The binder covers a patch of a cysteine hydrolase from a Clostridiales bacterium that takes in a short strand, the loops around it and one side of a helix, mixing hydrophobic side chains with charged ones and backbone groups. The binder is a nanobody (VHH) of 115 residues. Every structure and outcome here reflects a computational prediction of the interface, and none comes from an experiment.

Target sequence: MPKTAMLVVDMQNALILEHPYDEKRLIKTISQMEKICRDKGIEVIFIRHEDNTLVPGENGFEIYSQVAPKNGEMIINKKYNSAFRKTGLHEYLKEQGVERLIITGMQTDFCVDATIKVAFELGYDVIVPRGGHTTFDNRYLSGEELYHYYSYEIWNHRYAQVMSVDHIEEIL

Starting nanobody: QVQLQESGGGLVQPGGSLRLSCAASGSTFSELAMGWYRQPPGKQREWVATINSNGFTIYADSVKGRFAISRDNAKNTVYLQMNDLKPEDTAVYYCNANPGSSSSWGQGTQVTVSS

This is the structural model for those sequences.
């Protein structure tokens, strides 16, 4: 079995409180995956984005309480879309022999997309839980359209395996 | 709740070294992920380094190779060894603990790198 880690990308209060597409399903899915991973001894790693509106020390920066890290879990801050860019995440994962990543969080078309594609190019097997990512409407597409487009037209069978939570639990 | 107190800041010349300490109380320190952040003058607080409960470390790119985070669980203390200091390292340095859904922060210690 490939050694696996779970990434929870940018599940920060300022973003969740703006009500992205299907945020209840997102929170439920991530909470379920966190529990499954923890019960199986799979590390859950949290990523937080820093920018002009996501500032350490402010409540909006903190991870949403219903998906929050447990004591001792690794939290990595980033300033770029990919969780790998200038963060030391790849070195951390390699040091532990991780070969497969379960990637969740937001935003589908920004940080999650960038992180999935970089993970693939670095040689990780990538799993994306159904309902495990979301985004907001933009001037071109709804959050719902973006969710389905990236999941099934861009990522699945190209960069990642998009899978139900139940199926992921069976293969872990 | 965990309470955090930083110490060890001061004035240092470029190329010098300084060691910051952060004493923790009010929780089981050995189970916590600990971090250092800094706030340069006129800028937002930014992440510097993290050490998880198992002792693995991760660094921001700007300090990698120059700074070392460590912990002493017997003393409930996390350290930041800062070497080859540069003027851009001038900031208030904050200790951070992340117990669950809410971060805990110290009051900060000033580091000034000036010729």
């Amino acid at each position: 079995m490939p050694k696996t880690a779970m990434l929870v990308v940018d599940m920060q209060n300022a973003l969740i409180l703006e009500h992205p597409y299907d945020e209840k399903r997102l929170i439920k899915t991530i909470s379920q995956m966190e529990k499954i991973c923890r019960d199986k001894g799979i590390e859950v790693i949290f990523i937080r984005h820093e920018d002009n509106t996501l500032v350490p020390g402010e409540n909006g920066f903190e991870i949403y309480s219903q998906v929050a890290p447990k004591n001792g879990e690794m939290i990595i801050n980033k300033k770029y879309n990919s969780a790998f860019r200038k963060t030391g995440l790849h070195e951390y994962l390699k040091e532990q022999g991780v070969e497969r990543l379960i990637i969740t969080g937001m935003q589908t078309d920004f940080c999650v997309d960038a992180t999935i594609k970089v993970a693939f190019e670095l040689g990780y097997d990538v799993i994306v839980p159904r309902g495990g990512h979301t985004t907001f409407d933009n001037r071109y597409l709804s959050g719902e359209e973006l969710y389905h487009y990236y999941s099934y037209e861009i990522w699945n069978h190209r960069y990642a395996q998009v899978m139900s939570v139940d199926h992921i639990e069976e293969i872990l | 709740q965990v309470q955090l107190q930083e110490s060890g800041g001061g004035l240092v010349q470029p190329g010098g070294s300084l060691r910051l300490s952060c004493a923790a109380s009010g929780s089981t320190f050995s189970e916590l992920a600990m971090g250092w952040y800094r706030q340069p003058p006129g800028k937002q607080r930014e992440w510097v380094a993290t050490i998880n409960s198992n002792g693995f470390t991760i660094y921001a790119d700007s300090v990698k190779g120059r700074f070392a985070i460590s912990r002493d669980n017997a003393k409930n203390t996390v350290y930041l060894q800062m070497n080859d200091l540069k003027p851009e390292d001038t900031a208030v340095y904050y200790c951070n603990a992340n117990p669950g859904s809410s971060s805990s922060w110290g009051q900060g210690t000033q580091v000034t790198v000036s010729s």

Numbering is sequential along each chain, without an antibody scheme. Each mutant is compared with the parent sequence, meaning the best nanobody so far. At the start, CDR1 meets the target's N71 and G72, CDR2 spans M74 to Q96, and CDR3 reaches E62, S65 and I75. The framework adds hydrogen bonds and salt bridges of its own.

Relative to the parent sequence, E31->S, Y59->I and S103->R together seem to strongly disfavor complex formation. The mutant has no reliable pose. In the parent, E31 in CDR1 bonds to the target's G72 through backbone alone, Y59 in CDR2 grazes the target's T87, and S103 in CDR3 hydrogen-bonds to the target's E62. Arginine may be too long for that last site despite its complementary charge, but the three effects cannot be separated.

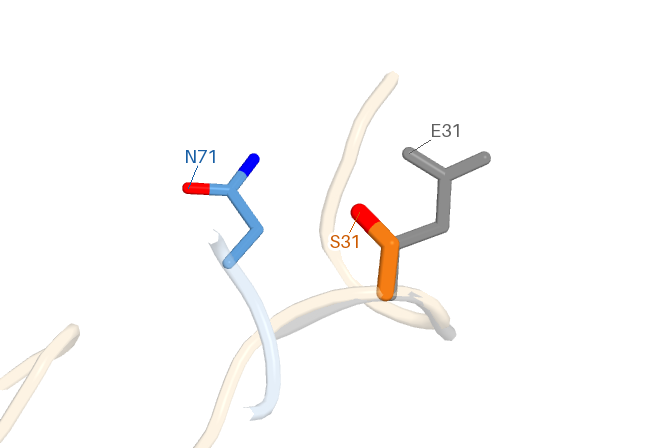
E31->S is laid onto the parent's pose near target N71, with the old side chain gray, the new one orange and target residues blue. Here and below, any dashes link polar atoms that lie close in one sampled model; the text follows the consensus of the predictions, so the two can differ.

A33->Y, N52->V and S103->H push predicted binding sharply downward, and no dependable pose emerges. The parent's A33 in CDR1 rests on the target's G72, where a tyrosine ring may not fit. Valine in CDR2 cannot reproduce the hydrogen bond from N52 to the target's Y92, and histidine adds bulk beside the target's E62. Any of these could be responsible.

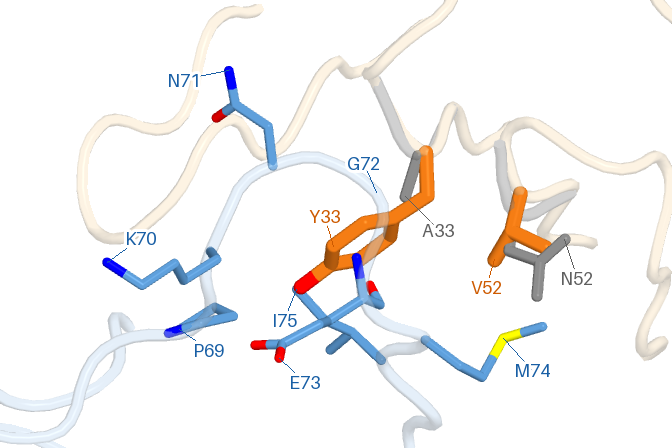
A33->Y and N52->V are laid onto the parent's pose beside target residues P69 through I75.

The F56->Y mutant is classed as neutral for predicted affinity and is not kept. This CDR2 phenylalanine lies against the target's Y92, E95 and Q96. Tyrosine retains Y92 and Q96, leaves E95 and forms no hydrogen bond, so its hydroxyl appears to add nothing.

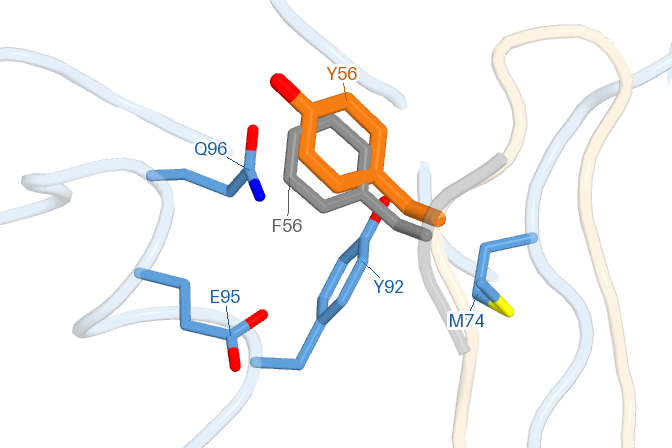
F56->Y is shown with target M74, Y92, E95 and Q96.

The expected effect of F56->L, G100->K and S101->D on affinity is very detrimental, with no trustworthy placement of the binder. Leucine offers the target's Y92 less surface than the ring does. The other mutations put charges on small CDR3 residues, G100 skimming the target's A68 and P69 and S101 resting on its S65. The loop may lack room for them, though no single cause is isolated.

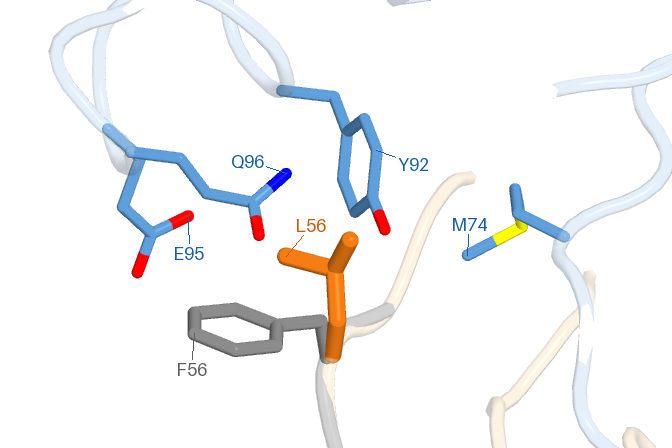
F56->L is laid onto the parent's pose with target M74, Y92, E95 and Q96.

F56->R seems to favor complex formation, and this mutant becomes the parent sequence. Arginine still lies against the target's Y92 and Q96 and now hydrogen-bonds to Q96, while the binder's nearby S53 gains contact with the target's G72. Its long chain plausibly replaces the ring's packing, and its tip makes a polar contact that neither aromatic residue does.

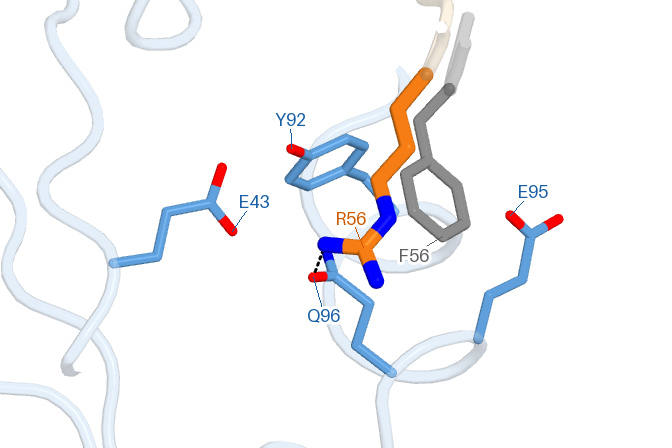
F56->R is shown with target E43, Y92, E95 and Q96.

With I58->W, predicted binding falls steeply and the model finds no convincing pose. The CDR2 isoleucine nestles among the target's M74, I76, G88 and Y92. The site is largely hydrophobic, but an indole is probably too large for it.

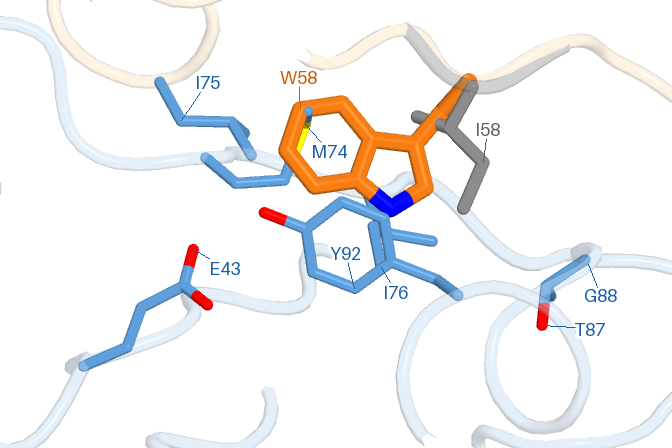
I58->W is laid onto the parent's pose among target E43, M74, I75, I76, T87, G88 and Y92.

P99->E is classed as enhancing predicted affinity and is carried forward. The CDR3 proline has no stable contact, and glutamate only brushes the target's N71. The gains appear elsewhere: the binder's G100 forms a backbone hydrogen bond to N71, and its D61 pairs backbone to backbone with the target's K86. Removing proline may let the loop settle, which would make the benefit indirect.

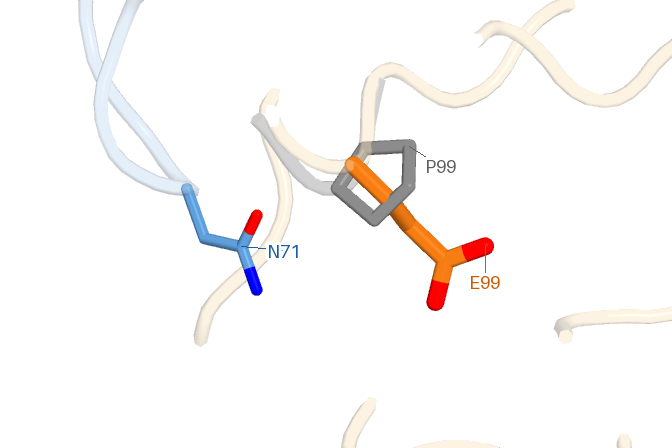
P99->E is shown beside target N71.

For L32->I, S53->I and S101->N, the computed effect on affinity is severely detrimental, and the pose becomes uncertain. In the parent, L32 in CDR1 touches the target's N71, S53 in CDR2 holds the target's G72 by packing and a backbone hydrogen bond, and S101 meets the target's S65. Branching near the backbone at 32 and 53 could disturb this close approach, although asparagine at 101 may also contribute.

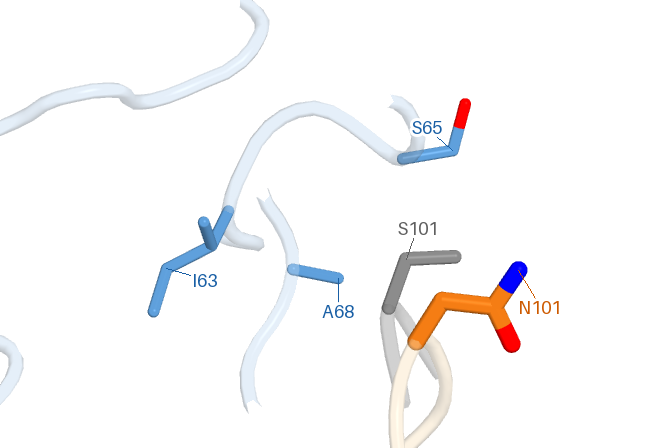
S101->N is shown with target I63, S65 and A68.

Against the parent sequence, R56->V, N98->K and G100->L appear to strongly disfavor the complex, leaving no reliable pose. Valine cannot make arginine's hydrogen bond to the target's Q96. In CDR3, lysine replaces an asparagine lying on the target's I75, and leucine may restrict the glycine backbone that bonds to the target's N71. Their individual shares are unknown.

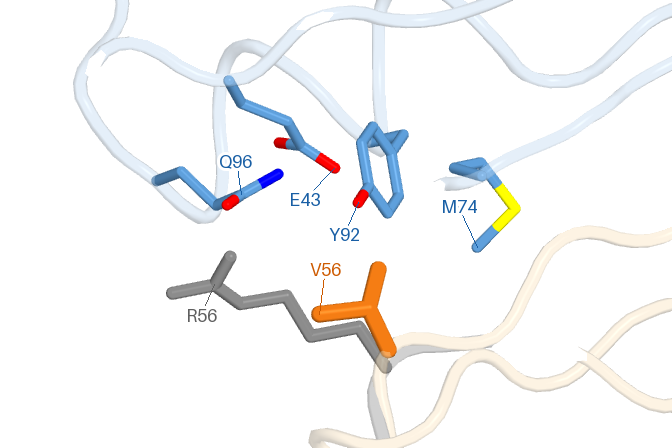
R56->V is laid onto the parent's pose with target E43, M74, Y92 and Q96.

S101->A moves predicted binding essentially nowhere, so the parent stands. Alanine rests on the target's S65 just as serine does, suggesting that this CDR3 contact has no need of a hydroxyl.

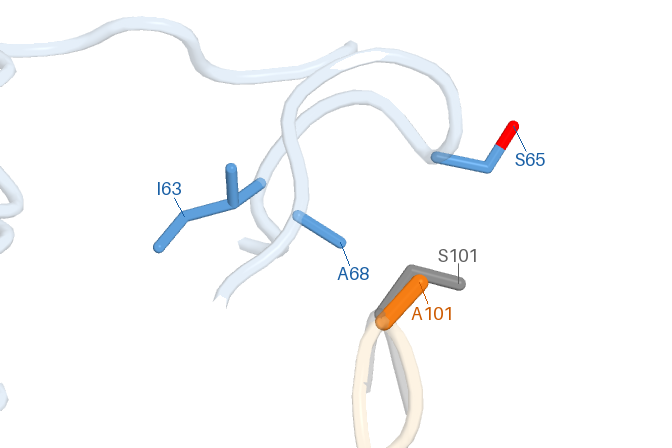
S101->A is shown with target I63, S65 and A68.

The S103->Y mutant is classed as greatly reducing predicted affinity. Tyrosine leans on the target's E62 but loses serine's hydrogen bond to it. The binder's D61 also loses its backbone bond to the target's K86, and a bond from the binder's N52 to the target's Y92 returns without compensating. A short donor seems to suit this site, consistent with the poor mutants containing arginine or histidine here.

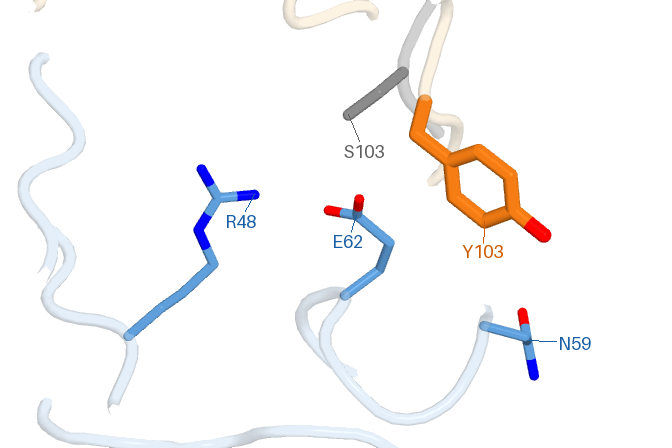
S103->Y is shown with target R48, N59 and E62.

The expected effect of I58->V, N98->R and G100->L is a large loss of affinity, with no credible pose. Valine may underfill the site between the target's M74, I76 and Y92. Arginine brings bulk and charge to the contact with the target's I75, and leucine again replaces the glycine bonded to the target's N71. Both mutants with a basic residue at 98 also carry L100, so those effects remain entangled.

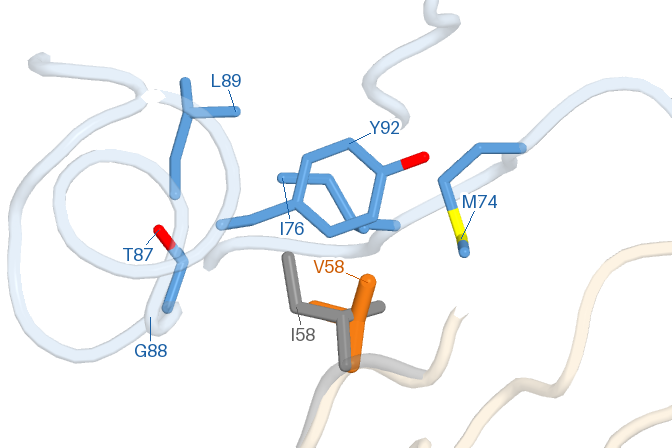
I58->V is laid onto the parent's pose among target M74, I76, T87, G88, L89 and Y92.

T50->V seems to disfavor complex formation heavily. This CDR2 threonine touches the target's M74 and hydrogen-bonds to the backbone of I75 in the strand. Valine, nearly the same shape, keeps only the M74 contact. The framework suffers too, as W47 loses its backbone bond to the target's E50 and its contact with I76, and D61 loses its backbone bond to K86. The hydroxyl probably helps hold the whole face in register.

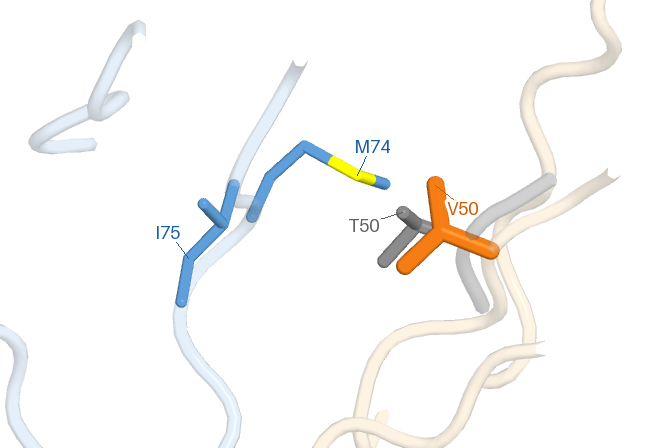
T50->V is shown with target M74 and I75.

I58->L pushes predicted binding downward. Leucine touches the same target residues, M74, I76, G88 and Y92, so the contacts do not explain the loss. Taken with the tryptophan result, it suggests a site sensitive to shape as well as size.

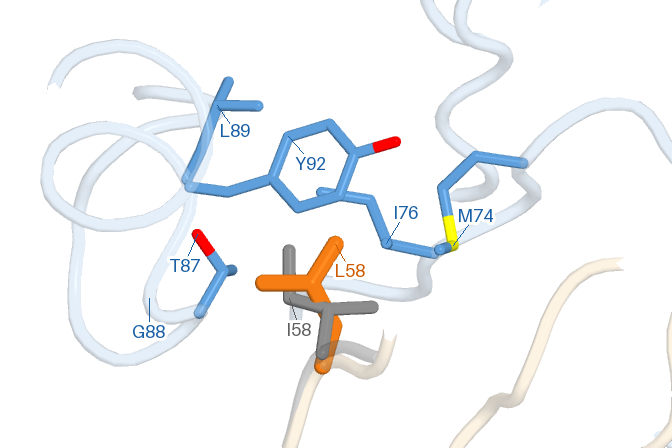
I58->L is shown with target M74, I76, T87, G88, L89 and Y92.

The mutant with G55->S, N98->Q and S101->A is classed as enhancing predicted affinity, and all three mutations enter the parent sequence. Glutamine keeps the contact with the target's I75 and, being one carbon longer, reaches a hydrogen bond with the target's R48. Position 55 in CDR2 has no stable contact before or after, A101 stays on the target's S65, and the binder's N52 regains its bond to the target's Y92. The new R48 bond is a plausible contributor, and A101 alone is neutral, but Q98 is never tested apart from S55.

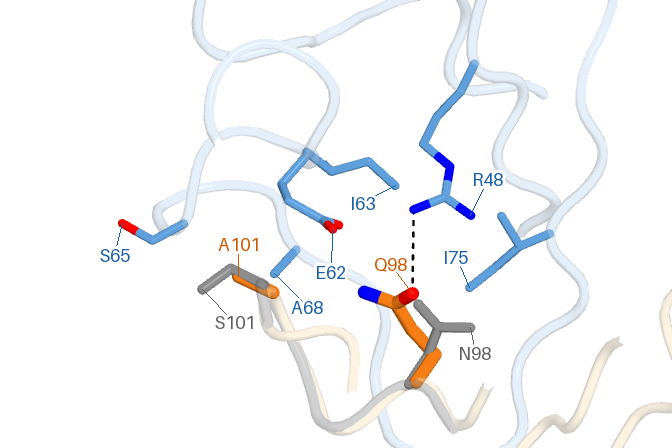
N98->Q and S101->A are shown with target R48, E62, I63, S65, A68 and I75.

The modelled effect of L32->P, A33->P and R56->S on affinity is very detrimental. Position 32 leaves the target's N71, position 33 only grazes G72 and E73, and the binder's E31 loses its backbone bond to G72, as might follow from two prolines reshaping CDR1. Serine keeps the target's Y92 but gives up Q96. The binder's W47 and T50 also lose contact with the target's I76 and M74, respectively. New polar contacts from the binder's N52, N54 and D61 do not make up the difference.

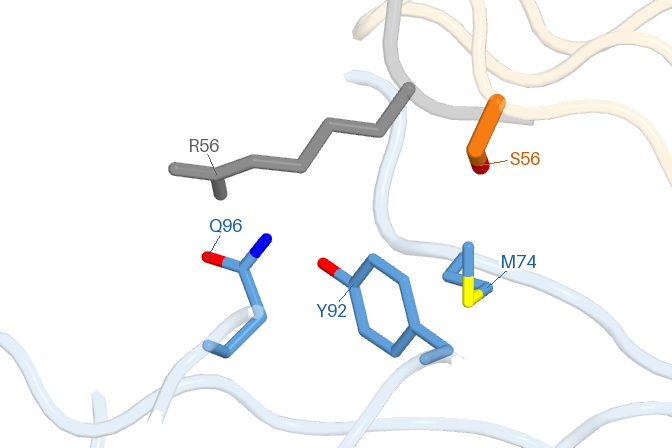
R56->S is shown with target M74, Y92 and Q96.

Relative to the parent sequence, T50->K, A101->K and S103->R seem to strongly disfavor the complex, and no dependable pose remains. Long basic side chains replace three small residues that sit against the target's M74 and I75, S65, and E62, respectively. Crowding and loss of the two hydroxyl bonds are plausible causes, in line with the single mutants at 50 and 103.

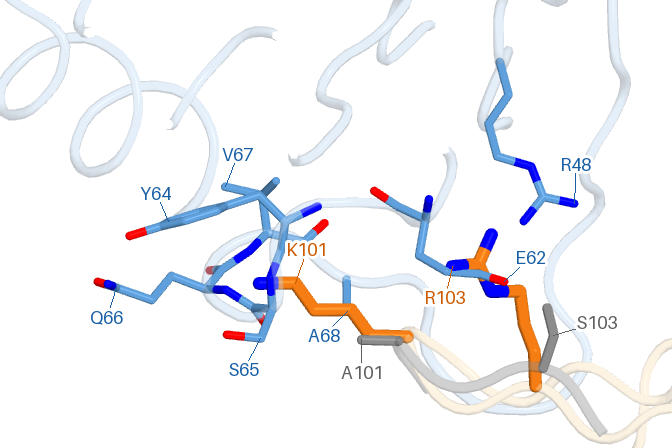
A101->K and S103->R are laid onto the parent's pose with target R48, E62 and Y64 through A68.

S53->T lowers predicted binding. Threonine still touches the target's G72, but the backbone hydrogen bond between the two residues disappears. The extra methyl may hold CDR2 slightly away from the target's loop, which would also fit the poor mutant containing isoleucine here.

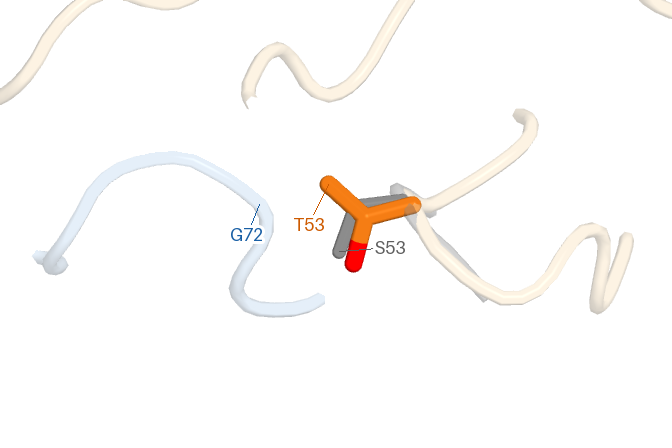
S53->T is shown beside target G72.

The best design overall carries G55->S, F56->R, N98->Q, P99->E and S101->A. Its interface is modelled with confidence, and its predicted binding is far better than that of the starting nanobody.

Final nanobody: QVQLQESGGGLVQPGGSLRLSCAASGSTFSELAMGWYRQPPGKQREWVATINSNSRTIYADSVKGRFAISRDNAKNTVYLQMNDLKPEDTAVYYCNAQEGASSSWGQGTQVTVSS

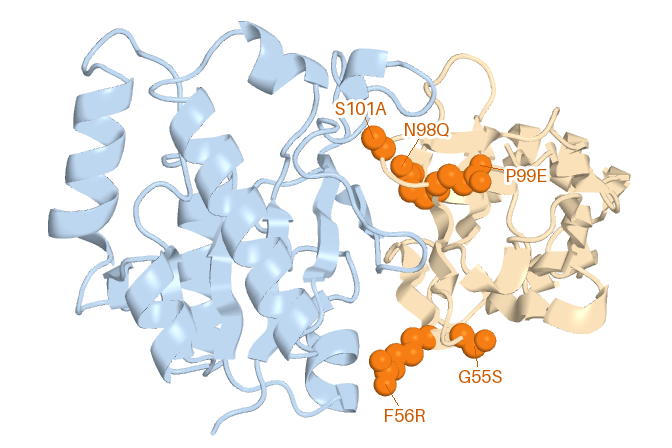
The whole final complex is shown with the target pale blue, the binder pale orange and the side chains that differ from the start as orange spheres.

The predictions favor a binder that fits closely along the target's strand and adds polar contacts around it. In CDR2, that means a hydroxyl at 50 for the backbone of the target's I75, isoleucine at 58 among M74, I76 and Y92, a small unbranched serine at 53 against G72, and arginine at 56 to reach Q96. In CDR3, they favor serine at 103 for the target's E62, serine or alanine at 101, and glutamate over proline at 99. Glutamine at 98, bonded to the target's R48, and glycine at 100, bonded to its N71, are supported only by combined mutations.

The framework contacts persist from the starting design to the final one but are not tested by mutation: the binder's Y37 bonds to the target's R48 and N77, W47 to E50, and E46 and K64 form salt bridges with K79 and E91. The predictions argue against bulk at 58 or 103 and, less directly, against prolines in CDR1 and long charged side chains at the small CDR3 positions. Even conservative mutations at 50, 53 and 58 are predicted to weaken binding.